# Substitutions in a minibinder against a DUF4440 domain-containing protein

The target was a DUF4440 domain-containing protein from Gammaproteobacteria.

Target sequence: MSEILESEIREQEDNLRRAMLSSDIARLDQALAENLIFTNHLGQRVDKCMDLEAHKAGLLRLTSIELSGQRILVSGQNTAVVSVKADIEGTYSGHPAGGRFAFTRVWSKDSGQWQVIAAHSGIVA

Starting binder sequence: MSKRLARKMLRYLRAGQTHVRWAFIDLFEEARRSGDRVGVEIADRMIEKADALFKEMRREVRRAAQ

This is the structural model for those sequences.
């Protein structure tokens, strides 16, 4: 059971990565909960609408997302916590906008599909 | 200076540069959305200045580790 759920979360994490790379708004919209609580790398609270708008407007263009150190903690049948590092390359409004980040994401299947309900990102050395 | 210490300094400089760059990108976007042309110009210039400064700081660390 836990192995199946963990495998589902690995797939969801990869789907999220691919959606971010292609700015796939429909897939991002499906992956993010409507009531998403996201604290970004500047310590700002960002809601789903703000996160999607960066992609929609063409402001955020990611060219590479290299994941490492992924850890998945499954809790019960419908919750999982992911901790992962990402080396990111891209541009935001034409400026180089990359770096090394650590993400913690909480996935929930309460809606009937896996969605991110909470996330925190931090800049790492 | 030891190479191990230099690698740590370079890692922290990269993280610092990432933070400053993203902070001014955020302010660049805020200014752009509000039509503040001076704010856009200043934010862009601050990113340029920060990138140049971090590049010089990295050069100094590398020289010290030779």
């Amino acid at each position: 059971m836990s192995e199946i759920l963990e495998s589902e979360i690995r797939e969801q994490e990869d789907n999220l990565r691919r959606a971010m790379l292609s700015s796939d708004i429909a897939r991002l919209d499906q992956a993010l909960a409507e009531n998403l609580i996201f604290t970004n790398h500047l310590g700002q609270r960002v809601d789903k609408c703000m996160d999607l708008e960066a992609h929609k407007a063409g402001l955020l263009r990611l060219t590479s997302i290299e994941l490492s150190g992924q850890r998945i903690l499954v809790s019960g049948q419908n919750t999982a916590v992911v901790s992962v590092k990402a080396d990111i390359e891209g541009t935001y409004s034409g400026h180089p906008a990359g770096g090394r980040f650590a993400f913690t994401r909480v996935w929930s299947k309460d809606s009937g599909q896996w969605q991110v309900i909470a996330a925190h990102s931090g800049i790492v050395a | 200076m030891s190479k191990r210490l230099a690698r740590k300094m370079l890692r922290y400089l990269r993280a610092g540069q990432t933070h400053v760059r993203w902070a001014f990108i955020d302010l660049f976007e805020e200014a752009r959305r509000s039509g503040d042309r001076v704010g856009v110009e200043i934010a862009d210039r601050m990113i340029e200045k920060a990138d140049a400064l971090f590049k010089e700081m990295r050069r100094e660390v590398r020289r010290a580790a030779q």

All the structures and outcomes here were predicted by computation, and none was measured experimentally.

## Step 1: Arg11Tyr and Ile25Gly

We began with Arg11Tyr and Ile25Gly in the binder's first helix, and the pair ranked worse than the starting design, our first parent. Tyr11 rested against the target's Ala125, as arginine had. Ile25 had lain against the target's Tyr92 and His95, whereas glycine only grazed Tyr92 and Ser93. Glycine offers no side chain to cover those rings and tends to destabilize helices, so it was the likelier culprit, though it was not tested alone.

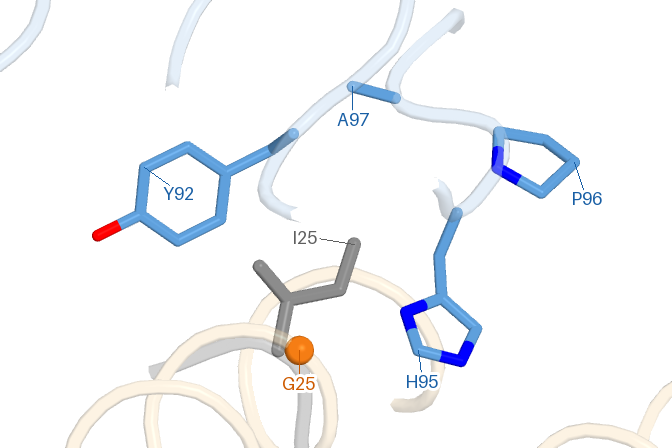
Ile25Gly beside the target's Tyr92, His95, Pro96 and Ala97, with the old side chain gray, the new one orange and target residues blue. Only one of the repeated predictions is pictured each time, with dashes for its possible hydrogen bonds; the text follows the consensus of the predictions, so the two can differ.

## Step 2: Ala15Lys

Ala15Lys, in the first helix, weakened predicted binding. Alanine had touched the target's Ala125, and lysine reached Ile123 and Val124 as well. Meanwhile, the binder's Thr18, Arg21 and Glu29 lost their respective contacts with the target's Phe101, Pro96 backbone and Leu59. Accommodating the longer side chain may have shifted the helix in this parent.

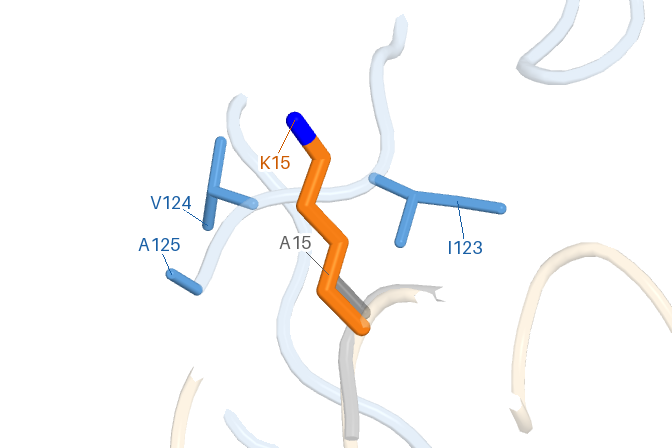
Ala15Lys with the target's Ile123, Val124 and Ala125.

## Step 3: Arg59Glu

Arg59Glu, in the binder's second helix, left the ranking about where it was. Neither residue made steady contact with the target, which probably explains why reversing the charge mattered so little. The parent stayed.

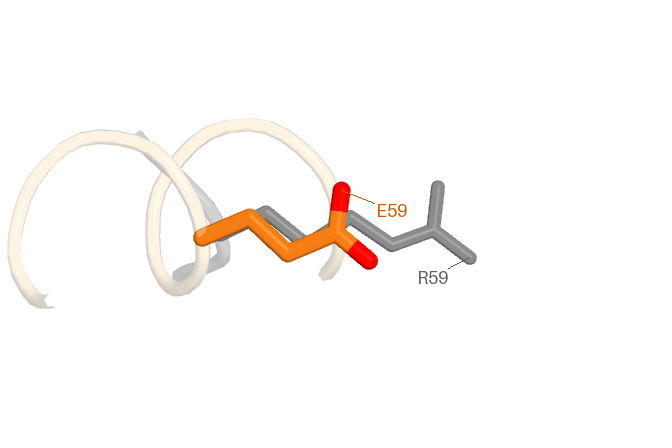
Arg59Glu, with no target residue close enough to draw.

## Step 4: Ala15Leu and Glu29Lys

With Ala15Leu and Glu29Lys together, the design ranked far worse. It could not be placed on the target with confidence, so there were no new contacts to read. In the parent, Ala15 had met the target's Ala125, and Glu29 had lain against Leu59 and Tyr92. Branched bulk at one site, reversed charge at the other, or both could have been responsible.

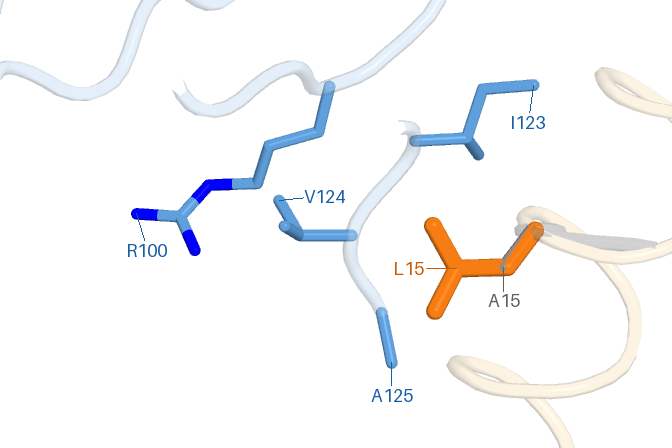
Ala15Leu, with the variant laid onto the parent's pose, near the target's Arg100, Ile123, Val124 and Ala125.

## Step 5: Phe28Arg

Phe28Arg, in the first helix, made little difference to predicted binding. The ring had rested on the target's Ser93 and His95, which arginine merely brushed. Elsewhere, the binder's His19 gained the target's Leu42, while Thr18 lost Phe101. Close aromatic packing at position 28 seemed dispensable, but we kept the parent.

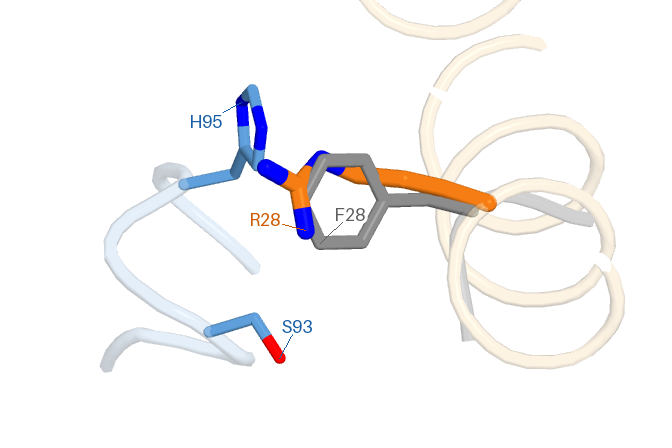
Ala-free view of Phe28Arg with the target's Ser93 and His95.

## Step 6: Ala23Ile

Ala23Ile, also in the first helix, ranked better and became the new parent. Both residues made only glancing contact with the target's Leu42. The binder's Glu29 picked up the target's Ser93, while Arg21 lost its hydrogen bond to the Pro96 backbone. A larger hydrophobic group could suit the neighborhood of a leucine, but the contacts did not clearly explain the gain.

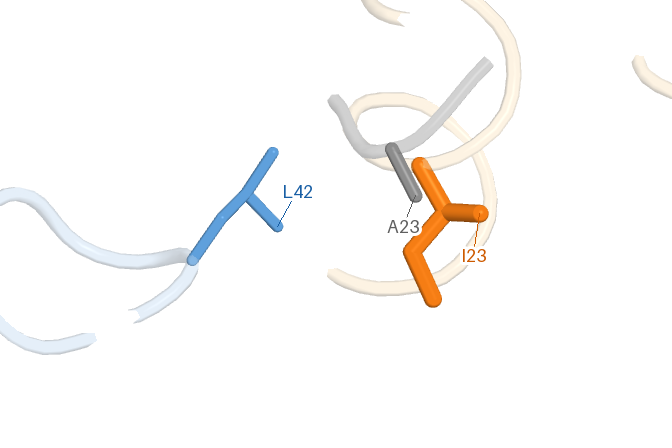
Ala23Ile beside the target's Leu42.

## Step 7: Arg4Glu

After Arg4Glu, predicted binding was essentially unchanged. This position, near the start of the first helix, had no lasting target contact with either charge. The substitution was not carried forward.

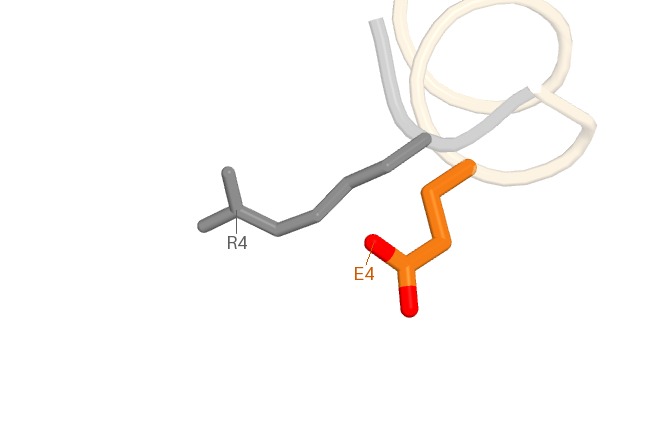
Arg4Glu, with no target residue within drawing range.

## Step 8: Glu29Leu and Arg33Leu

The first-helix pair Glu29Leu and Arg33Leu ranked worse than the parent. Glu29 had lain against the target's Tyr92 and Ser93 and hydrogen-bonded to the serine; leucine kept only Tyr92. Position 33 stayed clear of the target throughout. The lost hydrogen bond was a plausible cost, despite a new one from the binder's Arg11 to the target's Ala125 backbone, although Leu33 could also have contributed.

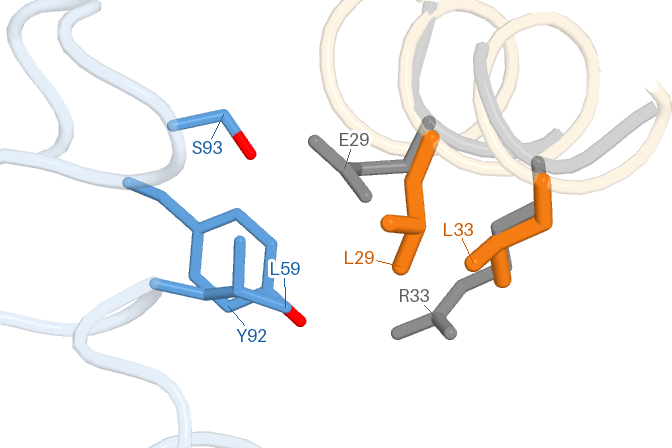
Glu29Leu and Arg33Leu, with the target's Leu59, Tyr92 and Ser93.

## Step 9: Phe28Trp

Phe28Trp ranked about level with the parent, which we retained. The larger ring met the same target residues, Ser93 and His95, while the binder's Ile25 lost contact with Ala97 and Glu29 no longer rested against Ser93. Together with the arginine result, this suggested a tolerant position with little to gain from extra aromatic surface.

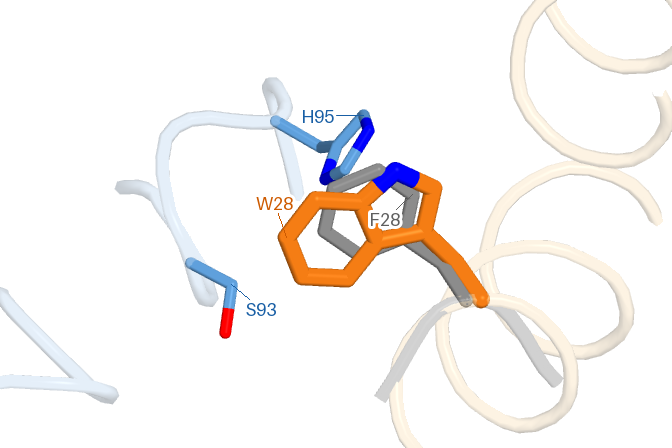
Phe28Trp with the target's Ser93 and His95.

## Step 10: Met9Trp and Ile42Met

Met9Trp and Ile42Met together gave stronger predicted binding, and both joined Ile23 in the new parent. These binder positions, in the first and second helices respectively, had no steady target contact before or after. The hydrophobic replacements may have altered packing within the binder, but the interface offered no explanation, and neither could be credited alone.

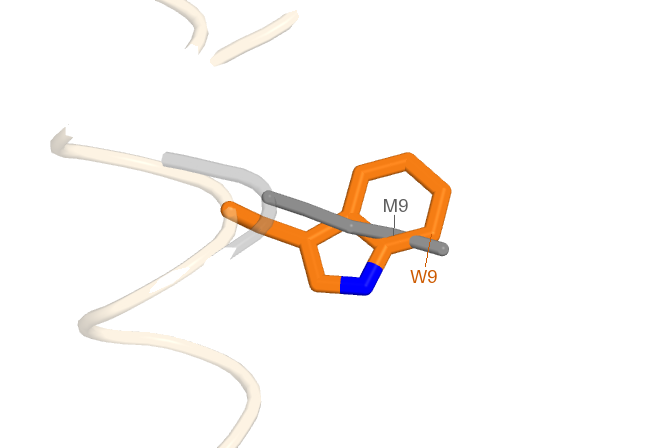
Met9Trp, with no target residue near enough to show.

## Step 11: Asp44Val

Predicted binding was weaker with Asp44Val, in the second helix. The binder's aspartate had hydrogen-bonded to the target's His95, whereas valine scarcely reached it. A carboxylate can accept a hydrogen bond from a histidine ring, and valine's side chain cannot. Because this substitution came alone, it gave good reason to think that the polar partnership mattered.

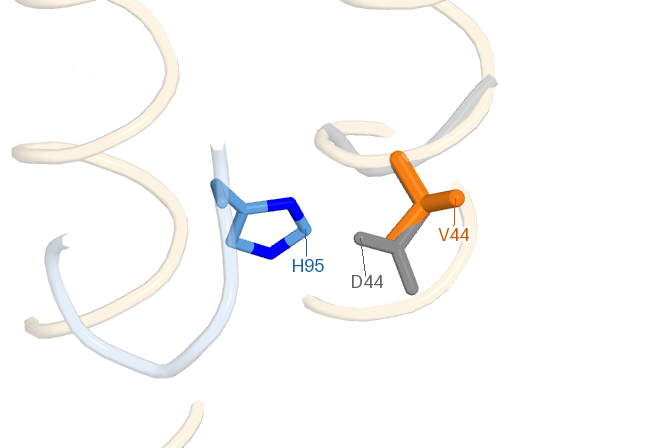
Asp44Val beside the target's His95.

## Step 12: Tyr12Arg and His19Tyr

Combining Tyr12Arg and His19Tyr in the first helix produced no clear change in rank. Arg12 kept the contact with the target's Ala125, and Tyr19 added Leu42 to the Ile123 that histidine had touched. The binder's Thr18 regained the target's Phe101, while Arg11 lost Ala125. The effects may have been small or may have canceled, and the parent stayed.

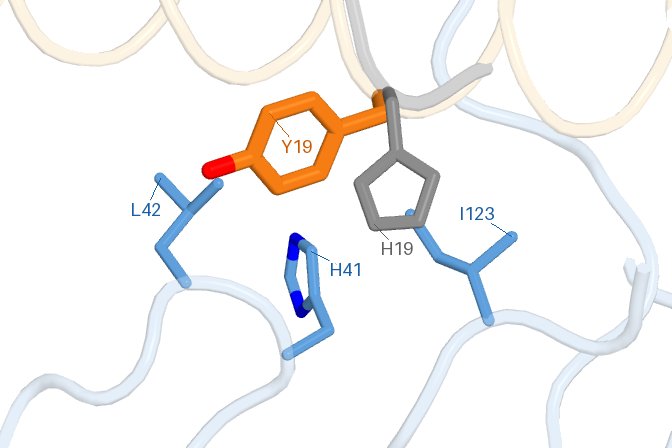
His19Tyr with the target's His41, Leu42 and Ile123.

## Step 13: Arg11Lys and Glu29Met

Arg11Lys with Glu29Met ranked worse. Lysine preserved both the positive charge and the contact with the target's Ala125. Methionine lay against Leu59 and Tyr92 but lacked glutamate's hydrogen bond to Ser93. The binder's Arg32 bonded to that serine instead, while Ile25 lost the target's Ala97 and Phe28 lost Ser93. As with leucine, a hydrophobic side chain seemed a poor substitute for Glu29, though again the change was not isolated.

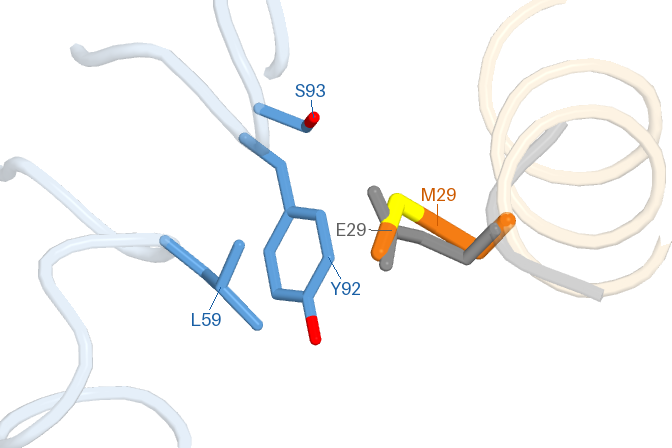
Glu29Met with the target's Leu59, Tyr92 and Ser93.

## Step 14: Lys55Arg

Lys55Arg hardly moved predicted binding and was not kept. It exchanged one positive side chain for another in the second helix, and neither engaged the target steadily.

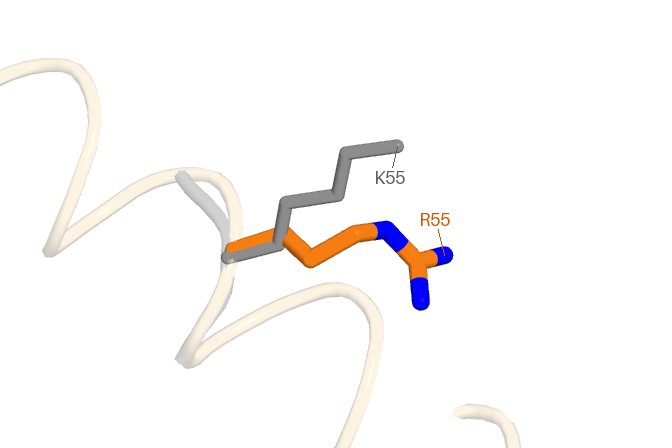
Lys55Arg, with no target residue close enough to appear.

## Step 15: Ile47Asn

The ranking held about steady with Ile47Asn, so the parent remained. Isoleucine had leaned on the target's His95 from the second helix, and the polar asparagine only skimmed it. That hydrophobic contact apparently mattered less than the binder's Asp44 hydrogen bond to the same ring.

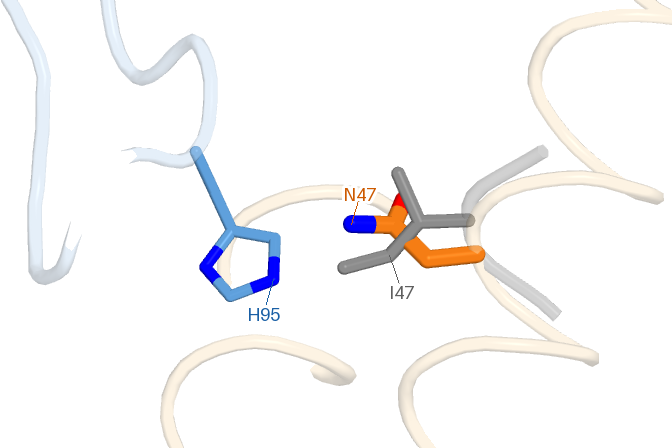
Ile47Asn beside the target's His95.

## Step 16: Ala15Lys

Ala15Lys, now made in the parent carrying Trp9, Ile23 and Met42, ranked about the same and was not adopted. Lysine again extended the contact from the target's Ala125 to Ile123 and Val124, this time without the losses elsewhere seen in step 2. Its cost thus seemed to depend on the surrounding design, and in neither setting did the longer reach help.

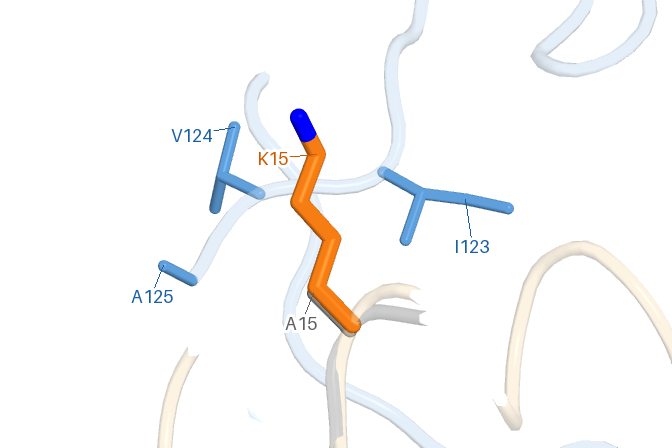
Ala15Lys with the target's Ile123, Val124 and Ala125.

## Step 17: Ile25Gln and Asp44Ser

Ile25Gln and Asp44Ser together made predicted binding far weaker. Ile25 had nestled against the target's Tyr92, His95 and Ala97; glutamine kept only His95 and added a hydrogen bond to the Pro96 backbone. The binder's Ser44 hardly reached His95, losing aspartate's hydrogen bond. Trp22 gained the target's Phe101, yet the new contacts apparently could not make up for the lost hydrophobic cover and polar partner. We could not divide the cost between the two substitutions.

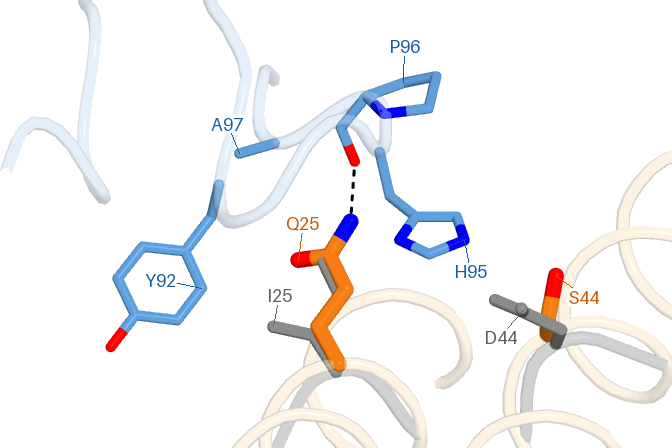
Ile25Gln and Asp44Ser with the target's Tyr92, His95, Pro96 and Ala97.

## The final design and what the target favors

The best design came from step 10 and carried Met9Trp, Ala23Ile and Ile42Met. It ranked far better than the start, and its interface was predicted with confidence.

Final binder sequence: MSKRLARKWLRYLRAGQTHVRWIFIDLFEEARRSGDRVGVEMADRMIEKADALFKEMRREVRRAAQ

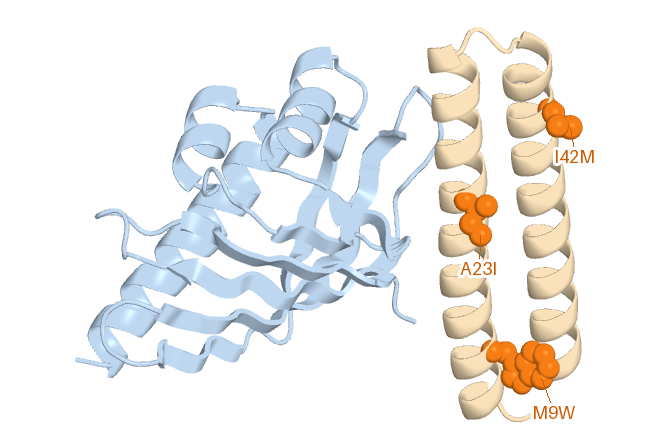
The whole final complex, with the target pale blue, the binder pale orange and side chains that differ from the start as orange spheres.

The predictions favor a helix laid along the target's Tyr92 to Gly98 stretch, with hydrophobic groups at its center. There, the binder's Ile25 covered Tyr92, His95 and Ala97, and Trp22 met His41, Tyr92 and Ala97 while hydrogen-bonding to the Ala97 backbone. Around them, the models favor acidic hydrogen-bond partners: Asp44 for the target's His95 and, less certainly, Glu29 for Ser93. The binder's Asp26 bonded to the target's Gln44 and Thr18 to the Gly98 backbone, but these two, like Trp22, were never varied.

The binder's positions 28 and 47 tolerated polar replacements, and alanine sufficed at 15, facing the target's Ala125. The predictions favor keeping Ile23 and the Trp9 and Met42 pair, although all three had little or no direct target contact. They argue against removing the carboxylate at 44 and, on the evidence of paired substitutions, against glycine or glutamine at 25 and hydrophobic or positive side chains at 29.